# Swapping residues in an antibody against RsfS

The target was the ribosomal silencing factor RsfS from Desulfomicrobiaceae.

Target sequence: MENKMQEIVAWLDGKKGQDIVAMDVSGHTSLCDVVILVTALSARHAQAMAEDLGLYFRQHGWPVLGVEGMALGEWVLLDGGDVVVHVFVDEVRQRYNLEGMYAQAPRLWPRP

Starting antibody Fv, numbered sequentially along each chain: VH: EVQLVESGGGLVQPGGSLRLSCAASGFEYPIPHMHWVRQAPGKGLEWVAYIRTLGSRTSYADSVKGRFTISADTSKNTAYLQMNSLRAEDTAVYYCARVLGFFIFGKFYWGQGTLVTVSS VL: DIQMTQSPSSLSASVGDRVTITCRASQSIFNVLAWYQQKPGKAPKLLIYSASYLQSGVPSRFSGSRSGTDFTLTISSLQPEDFATYYCQQTLSPHFTFGQGTKVEIK

Backbone model:
Amino acid sequence: MENKMQEIVAWLDGKKGQDIVAMDVSGHTSLCDVVILVTALSARHAQAMAEDLGLYFRQHGWPVLGVEGMALGEWVLLDGGDVVVHVFVDEVRQRYNLEGMYAQAPRLWPRP
Amino acid sequence: EVQLVESGGGLVQPGGSLRLSCAASGFEYPIPHMHWVRQAPGKGLEWVAYIRTLGSRTSYADSVKGRFTISADTSKNTAYLQMNSLRAEDTAVYYCARVLGFFIFGKFYWGQGTLVTVSS
Amino acid sequence: DIQMTQSPSSLSASVGDRVTITCRASQSIFNVLAWYQQKPGKAPKLLIYSASYLQSGVPSRFSGSRSGTDFTLTISSLQPEDFATYYCQQTLSPHFTFGQGTKVEIK
Repeated sequence: MENKMQEIVAWLDGKKGQDIVAMDVSGHTSLCDVVILVTALSARHAQAMAEDLGLYFRQHGWPVLGVEGMALGEWVLLDGGDVVVHVFVDEVRQRYNLEGMYAQAPRLWPRP
Repeated sequence: EVQLVESGGGLVQPGGSLRLSCAASGFEYPIPHMHWVRQAPGKGLEWVAYIRTLGSRTSYADSVKGRFTISADTSKNTAYLQMNSLRAEDTAVYYCARVLGFFIFGKFYWGQGTLVTVSS
Repeated sequence: DIQMTQSPSSLSASVGDRVTITCRASQSIFNVLAWYQQKPGKAPKLLIYSASYLQSGVPSRFSGSRSGTDFTLTISSLQPEDFATYYCQQTLSPHFTFGQGTKVEIK
């Protein structure tokens, strides 16, 4: 899990993703183990990053169980099963405050 | 084009057992997140059980914990609900549902339901 | 478990009326709430997700809002097809509890 999370974070950074955060939510929900948040520069950038992320997952043999929010691109979710990646434009990320929702979850990235 | 089809409902006596199936088709990937939700006649919706097939995580409502078991066979795109020690209050239409986003999207796609009647 | 207290349990209204339905969560669920419409003999249909986002294909007369742990579904001008039962659901944790439902009947 640690290596998988670190690879995804490095990949998102390489795609110019901003303010990348990873949280260990396994103690707070059964829906996934790790949530990764990233801010895109625009809705178009979010769509492009999410499309490429799906391909990146498949290239690693990681499952892609679903993609949501692609049509508008303001908030795109890639469900990888054990890892879920959220790609937002900044105003939508701040409105929903997923960091606050999981404030008690251990922060995996950036390292504390 | 996505479809969820429940089966296995019927009449059963108190203390009996029944196994429900939920066959999924038209989805791009095997059943990743499956729920069972029930509705007693004339009553509201009650969530029953959840499975995340990756990592085999499960969760149950307190009313069924210890009596019901959710499982999945991803090779058959099918989820199951094994119901044991059935009680009259378990009488309901049982829906399976697939989540297309989770915890923040909460988008359920529902099957048609299958009726379970627990009666002497 | 997170309890969802929905009110009213039923209401009667005329076509064109503004209708409001509320749900209160027993603890903070942030914006993680869905609204459903259910007609007799049918499975529930998603209307609103994440408290205020309209599902694709749902008429714009439906809207959702949040104030703390209180959530509201509003139908701005009730139409004949809107006579149904409505449910809220918290979608934050695996127990995914529902409100008790609100039956909207024609007057």

All structures and outcomes here were computed, not measured, with each effect judged by comparing predicted interfaces.

## Trial 1

The first swaps were VH Y29L/F103L and VL Y53T. VH Y29 had hydrogen-bonded to target R58 and rested on V64 and L65, while VH F103 lay against target L31. VL Y53 had hydrogen-bonded to target R95 and leaned on Y96.

The variant came out behind the starting design in the prediction and could not be placed reliably on the target. Each swap removed an aromatic ring from the interface, so any of them could have been responsible.

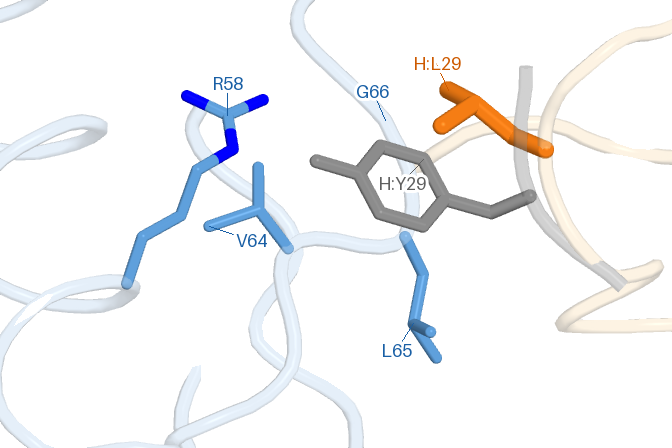
VH Y29L laid onto the earlier pose, with the old side chain gray, the new one orange and target R58, V64, L65 and G66 blue. Dashes in these pictures mark polar contacts in a single prediction; a bond that most other predictions lack is treated as absent in the text.

## Trial 2

VH Y29S/L54S came with VL S50D. Besides changing Y29, this altered VH L54, which had nestled against target P63, G81 and D82, and VL S50, which had touched target Y96.

Computed binding went down, and no dependable pose emerged. Serine is small and polar, so it probably could not cover the surfaces that tyrosine and leucine had covered.

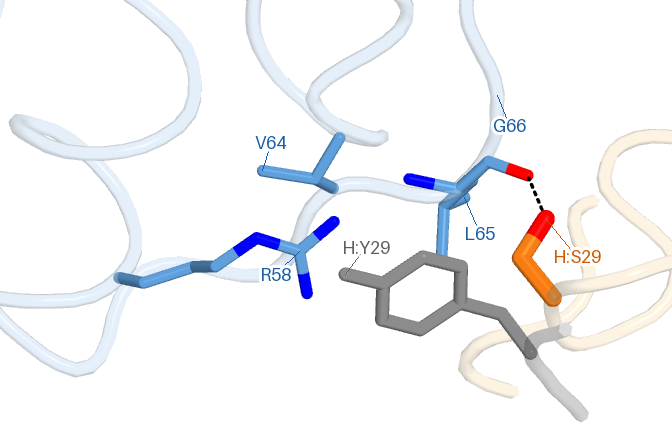
VH Y29S near target R58, V64, L65 and G66.

## Trial 3

Here VH Y29L/F105P was joined by VL F96L. VH Y29 had lain on the target's V64–L65 patch, VH F105 against target E68, W75 and L77, and VL F96 against target L31.

This antibody was less likely to bind, by the model, and its position was uncertain. Beyond the loss of the rings, proline may have distorted CDR-H3 by restricting its backbone.

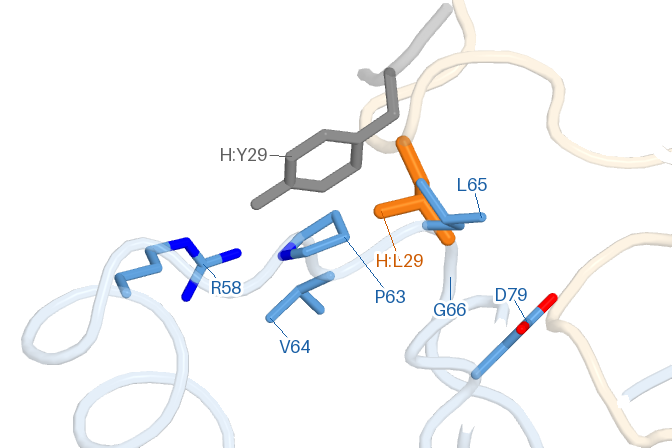
VH Y29L laid onto the earlier pose, beside target R58, V64 and L65.

## Trial 4

The swaps were VH L100F/F105T and VL F96I. VH L100 had only grazed target E68, whereas VH F105 had covered E68, W75 and L77, and VL F96 had met target L31.

Predicted binding was about level, so the starting design remained the current lead. VH F100 still only grazed E68, VH T105 and VL I96 made no lasting contact, and VL N31 left target Y96. Both original phenylalanines therefore seemed dispensable in this pose, which cast suspicion on Y29L or the proline in trial 3.

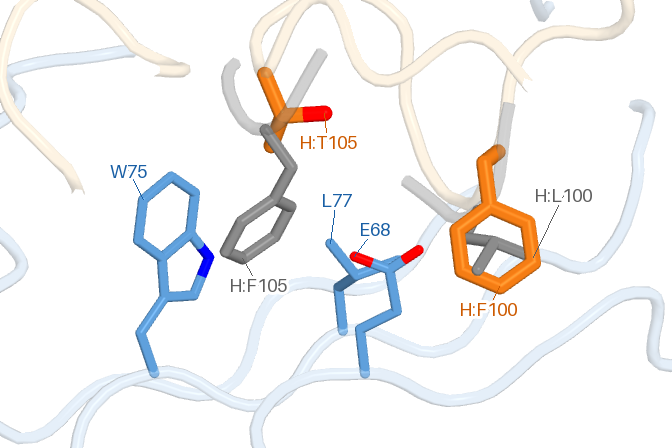
VH F105T/L100F with target E68, W75 and L77.

## Trial 5

This trial combined VH Y29L/L54R with VL N31D. VH Y29 had engaged target R58, V64 and L65, VH L54 had sat by target P63, G81 and D82, and VL N31 had touched target Y96.

The set was predicted to weaken binding and gave no trustworthy pose. Arginine might in principle have paired with target D82, but nothing showed that it did. The recurring loss of Y29 was again a possible cause.

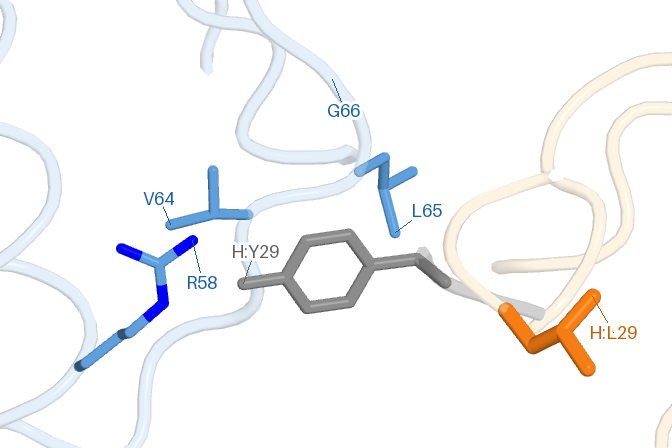
VH Y29L beside target R58, V64, L65 and G66.

## Trial 6

Next came VH P32I/Y50F and VL Y53F. VH P32 had rested on target L65 and VH Y50 on target L31, while VL Y53 had bonded to target R95 and lain against Y96.

Computed binding hardly moved, and the current lead stayed. VH I32 kept the L65 contact, and VH F50 touched target S30 as well as L31. VL F53, lacking a hydroxyl, lost the R95 bond and only brushed Y96. The bond from VH H33 to target D79 also disappeared, as did some VL contacts with target G100 and M101. Neither tyrosine hydroxyl appeared essential.

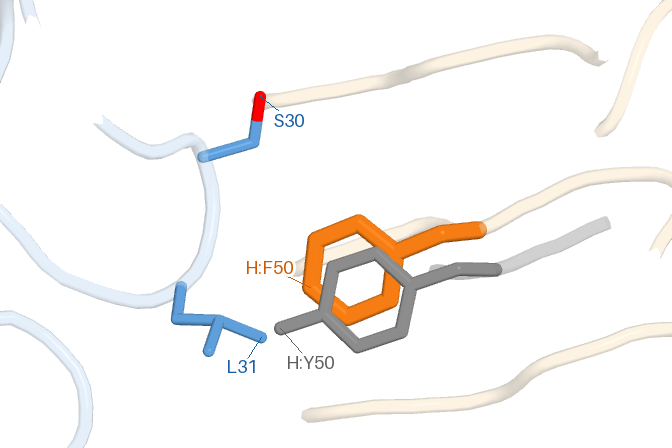
VH Y50F against target S30 and L31.

## Trial 7

VH R98M/F102I was paired with VL S50W. VH R98 had hydrogen-bonded to the backbone of target L65, VH F102 had pressed against target L31, C32 and V84, and VL S50 had touched target Y96.

The variant drew roughly even in the prediction and was not kept. VH M98 made no stable contact, VH I102 lay against target L77, and the large VL W50 spread over target W75, Y96 and L98. That added nonpolar contact may have offset the hydrogen bonds lost from VH H33, R52 and R98 and from VL Y53.

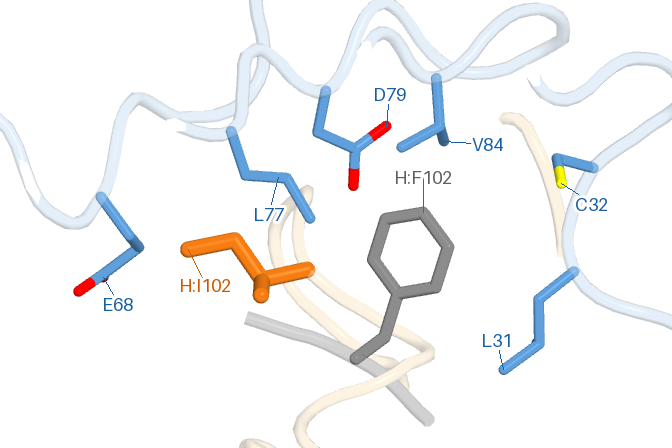
VH F102I among target L31, C32, L77, D79 and V84.

## Trial 8

The swaps were VH Y50W/G101K and VL L92I. VH Y50 had leaned on target L31, VH G101 had skimmed target E68, and VL L92 had lain on target M101.

By the model, binding was about as likely as before, leaving the current lead unchanged. VH W50 sat on target S30, and VL I92 only brushed target H28 and M101. VH K101 found no steady partner, and the salt bridge from VH K107 to target E68 vanished. Placing a positive charge near an acid evidently did not guarantee a pairing.

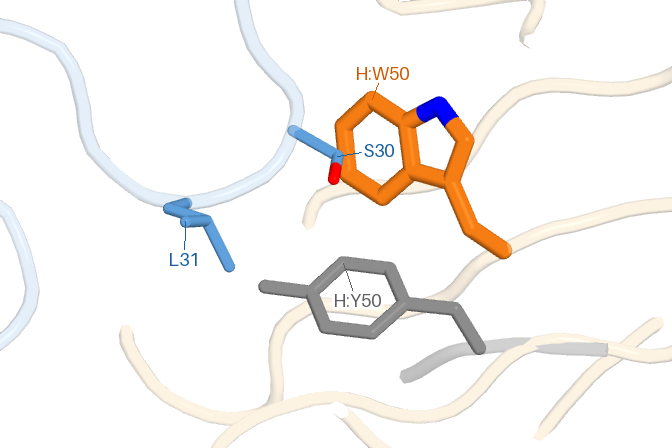
VH Y50W near target S30 and L31.

## Trial 9

VH Y50R/L54S accompanied VL S50N. The original residues had touched, respectively, target L31, the target's P63/G81/D82 patch and target Y96.

Computed binding fell, with no reliable placement. VH position 50 had tolerated other aromatics, so a charge beside the greasy target L31 may have suited it poorly. L54S, present in a second unsuccessful set, was another suspect.

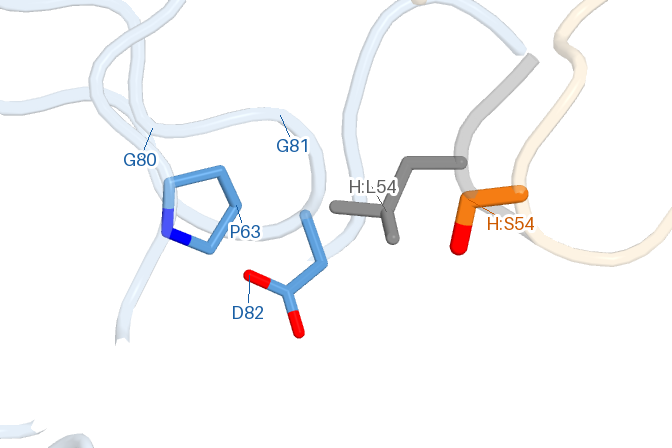
VH L54S laid onto the earlier pose, by target P63, G80, G81 and D82.

## Trial 10

This set comprised VH R52L/F102Q and VL P94L. VH R52 had formed a salt bridge with target D33, hydrogen-bonded to the backbone of L31 and G81, and lain along L31 and C32. VH F102 had contacted target L31, C32 and V84, while VL P94 had just reached target S30.

The variant finished behind in the prediction, its pose unresolved. Leucine can supply none of arginine's polar side-chain interactions, making R52L a plausible cause, though it was never tested alone.

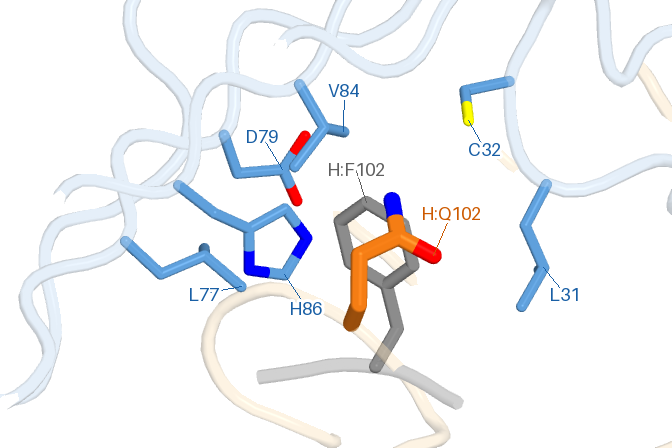
VH F102Q among target L31, C32, L77, D79 and V84.

## Trial 11

VH I104V/F105M came with VL S50D. VH I104 had fitted against target W75, L98 and M101, VH F105 against target E68, W75 and L77, and VL S50 against target Y96.

These swaps were predicted to weaken binding, and the antibody had no well-defined position. Since trial 4 had tolerated losing F105, likelier causes were the shorter valine or an aspartate beside the aromatic target Y96.

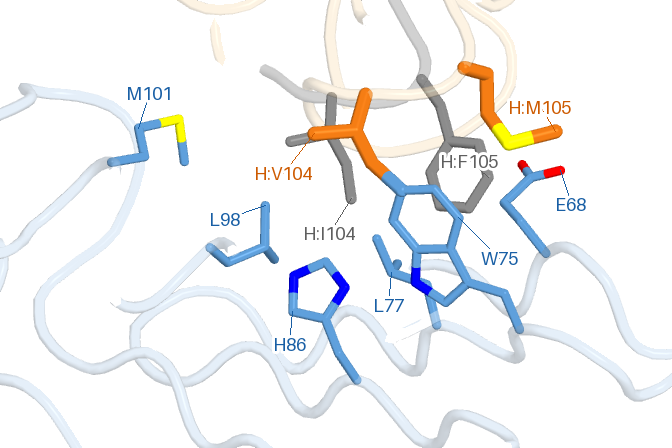
VH I104V/F105M near target E68, W75, L77, L98 and M101.

## Trial 12

All the swaps were in VH: L54I/G101S/F103L. L54 had rested on target P63, G81 and D82, G101 had grazed target E68, and F103 had touched target L31.

Computed binding went up, and this variant became the current lead. VH I54 kept leucine's partners and added target L65, perhaps because its branching fitted the patch better. VH S101 and L103 made no steady contact, VH R52 lost its bonds to the target backbone, and VL S50 left target Y96. The contacts thus explained the gain only partly, and no single swap could be credited.

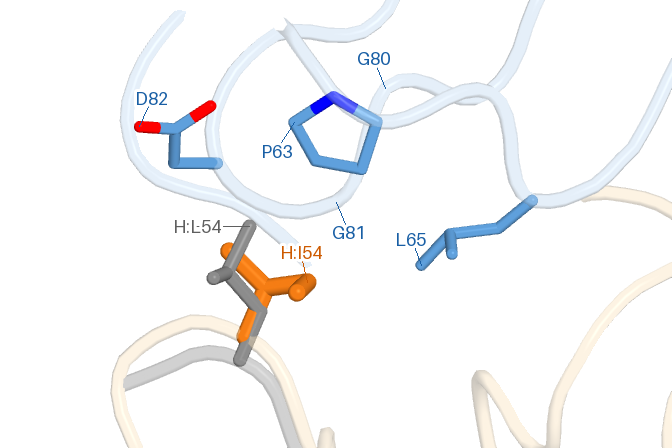
VH L54I with target P63, L65, G81 and D82.

## Trial 13

VH Y29H/L100F/K107Y was made on the new lead. There, Y29 had lain across target V64, L65 and G66, while L100 and K107 had only skimmed target E68.

The variant was far less likely to bind, by the model, and lacked a credible pose. L100F had been tolerated in trial 4, which pointed toward the other swaps. Histidine, smaller and more polar than tyrosine, may have covered the target's L65 patch poorly.

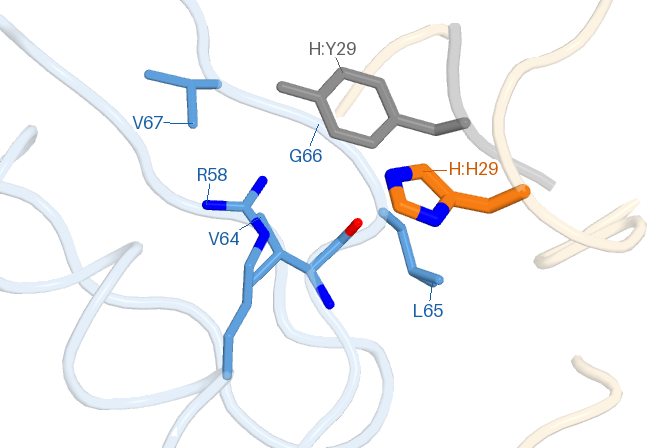
VH Y29H beside target V64, L65 and G66.

## Trial 14

VH H33V/F102K was combined with VL L92Y. In the current lead, VH H33 had hydrogen-bonded to target D79, VH F102 had sat against target C32 and V84, and VL L92 had rested on target M101.

The variant came out far ahead in the prediction and became the current lead. The pose shifted. VH K102 formed a salt bridge with target D79, hydrogen-bonded to the backbone of L31 and G81, and lay along L31 and L77. VH V33 and V99 settled on target L31, while VL Y92 kept the M101 contact and added a bond to its backbone.

The earlier swaps now joined in, as VH S101 and the backbone of L103 bonded to target E68, along with the backbone of K102. Meanwhile VH Y50 left target L31, I104 left W75, and F105 left E68.

Lysine probably suited this site because its carbon chain could lie against leucines while its charged tip reached an acid and backbone oxygens. Neither the isoleucine nor the glutamine tried there offered that charge. Still, the gain belonged to the whole set.

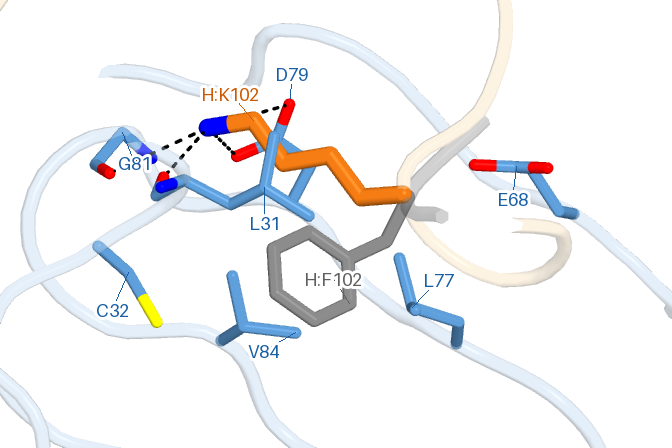
VH F102K among target L31, E68, L77, D79 and G81.

## Trial 15

The swaps were VH Y29L/P32K/F105L. In the current lead, Y29 had covered target L65 and G66, P32 had brushed target L65 and D79, and F105 had lain against target L31 and M101.

Computed binding dropped sharply. VH L29 only grazed L65, VH P30 lost its contact there, and VH L105 retained only M101. VH K32 formed a salt bridge with target D79 and bonded to the backbone of L31 and G81, but VH K102 lost its own bond to L31. The lysines apparently competed for one site while the nonpolar contacts thinned.

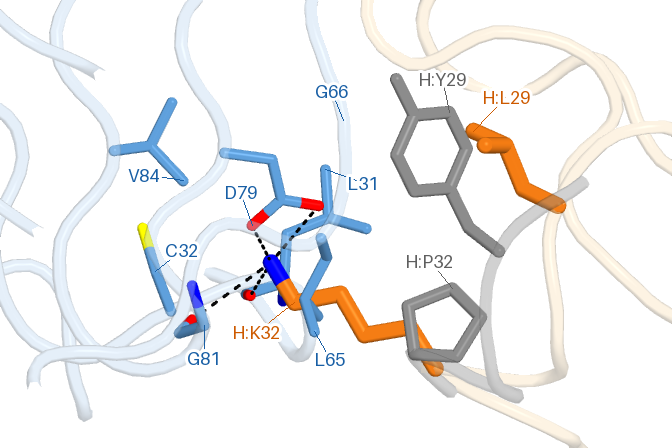
VH P32K/Y29L near target L31, L65, G66, D79 and G81.

## Trial 16

VH S101R came with VL Y53L/S93T. VH S101 had hydrogen-bonded to target E68, while VL Y53 and S93 had lightly touched target Y96 and H28, respectively.

The set was predicted to weaken binding greatly. VH R101 gave up the hydrogen bond, stretching along target E68 and L77 to form a salt bridge with D79. VL L53 had no steady contact, and VL T93 still only brushed H28. VH P30 left target L65, and VH F105 left target L31. As in trial 15, a second positive charge at D79 may have crowded a site that VH K102 already served.

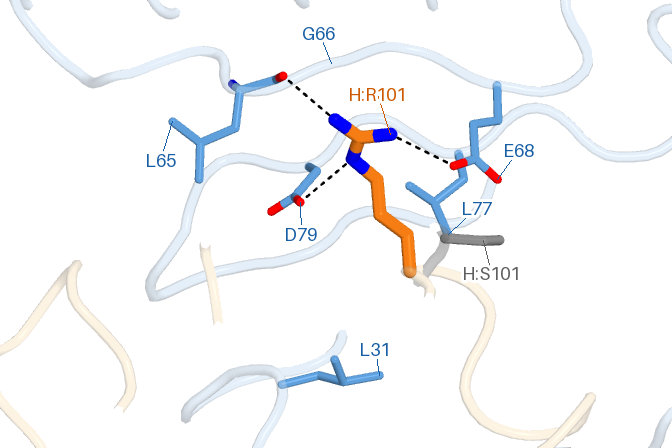
VH S101R near target E68, L77 and D79.

## The final design

The best design was that of trial 14, carrying VH H33V/L54I/G101S/F102K/F103L and VL L92Y. It came out far ahead of the start in the prediction, with a confidently modelled interface.

Final sequence: VH: EVQLVESGGGLVQPGGSLRLSCAASGFEYPIPVMHWVRQAPGKGLEWVAYIRTIGSRTSYADSVKGRFTISADTSKNTAYLQMNSLRAEDTAVYYCARVLSKLIFGKFYWGQGTLVTVSS VL: DIQMTQSPSSLSASVGDRVTITCRASQSIFNVLAWYQQKPGKAPKLLIYSASYLQSGVPSRFSGSRSGTDFTLTISSLQPEDFATYYCQQTYSPHFTFGQGTKVEIK

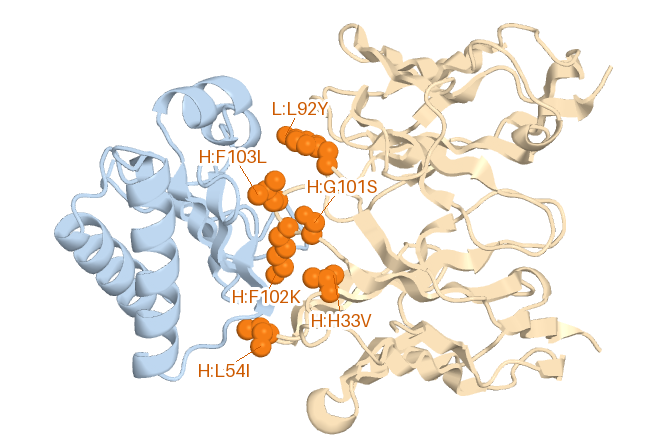
The whole final complex, with the target pale blue, the antibody pale orange and the side chains that differ from the start as orange spheres.

## What the target wants from a binder

The predictions favored a single lysine, at VH 102, reaching target D79 and the backbone of L31 and G81. Around it they favored nonpolar cover for target L31 from VH V33, V99 and F105. Target E68 took hydrogen bonds from a small serine at VH 101 and the adjoining backbone, while VH L103 lay against target W75 and L77.

Farther out, the favored design placed VH Y29 on target L65 and G66, and the nonpolar VH I54 on the patch around target P63. VH R52 and R57 paired with target D33, and the aromatic VL F30 and Y92 covered target M101.

The predictions argued against replacing VH Y29, since every set that did so fell behind. They also disfavored polar or charged residues at VH 54, the loss of VH R52, aspartate or asparagine at VL 50, and a second positive charge at target D79. Because swaps always came in groups, these preferences remain inferences.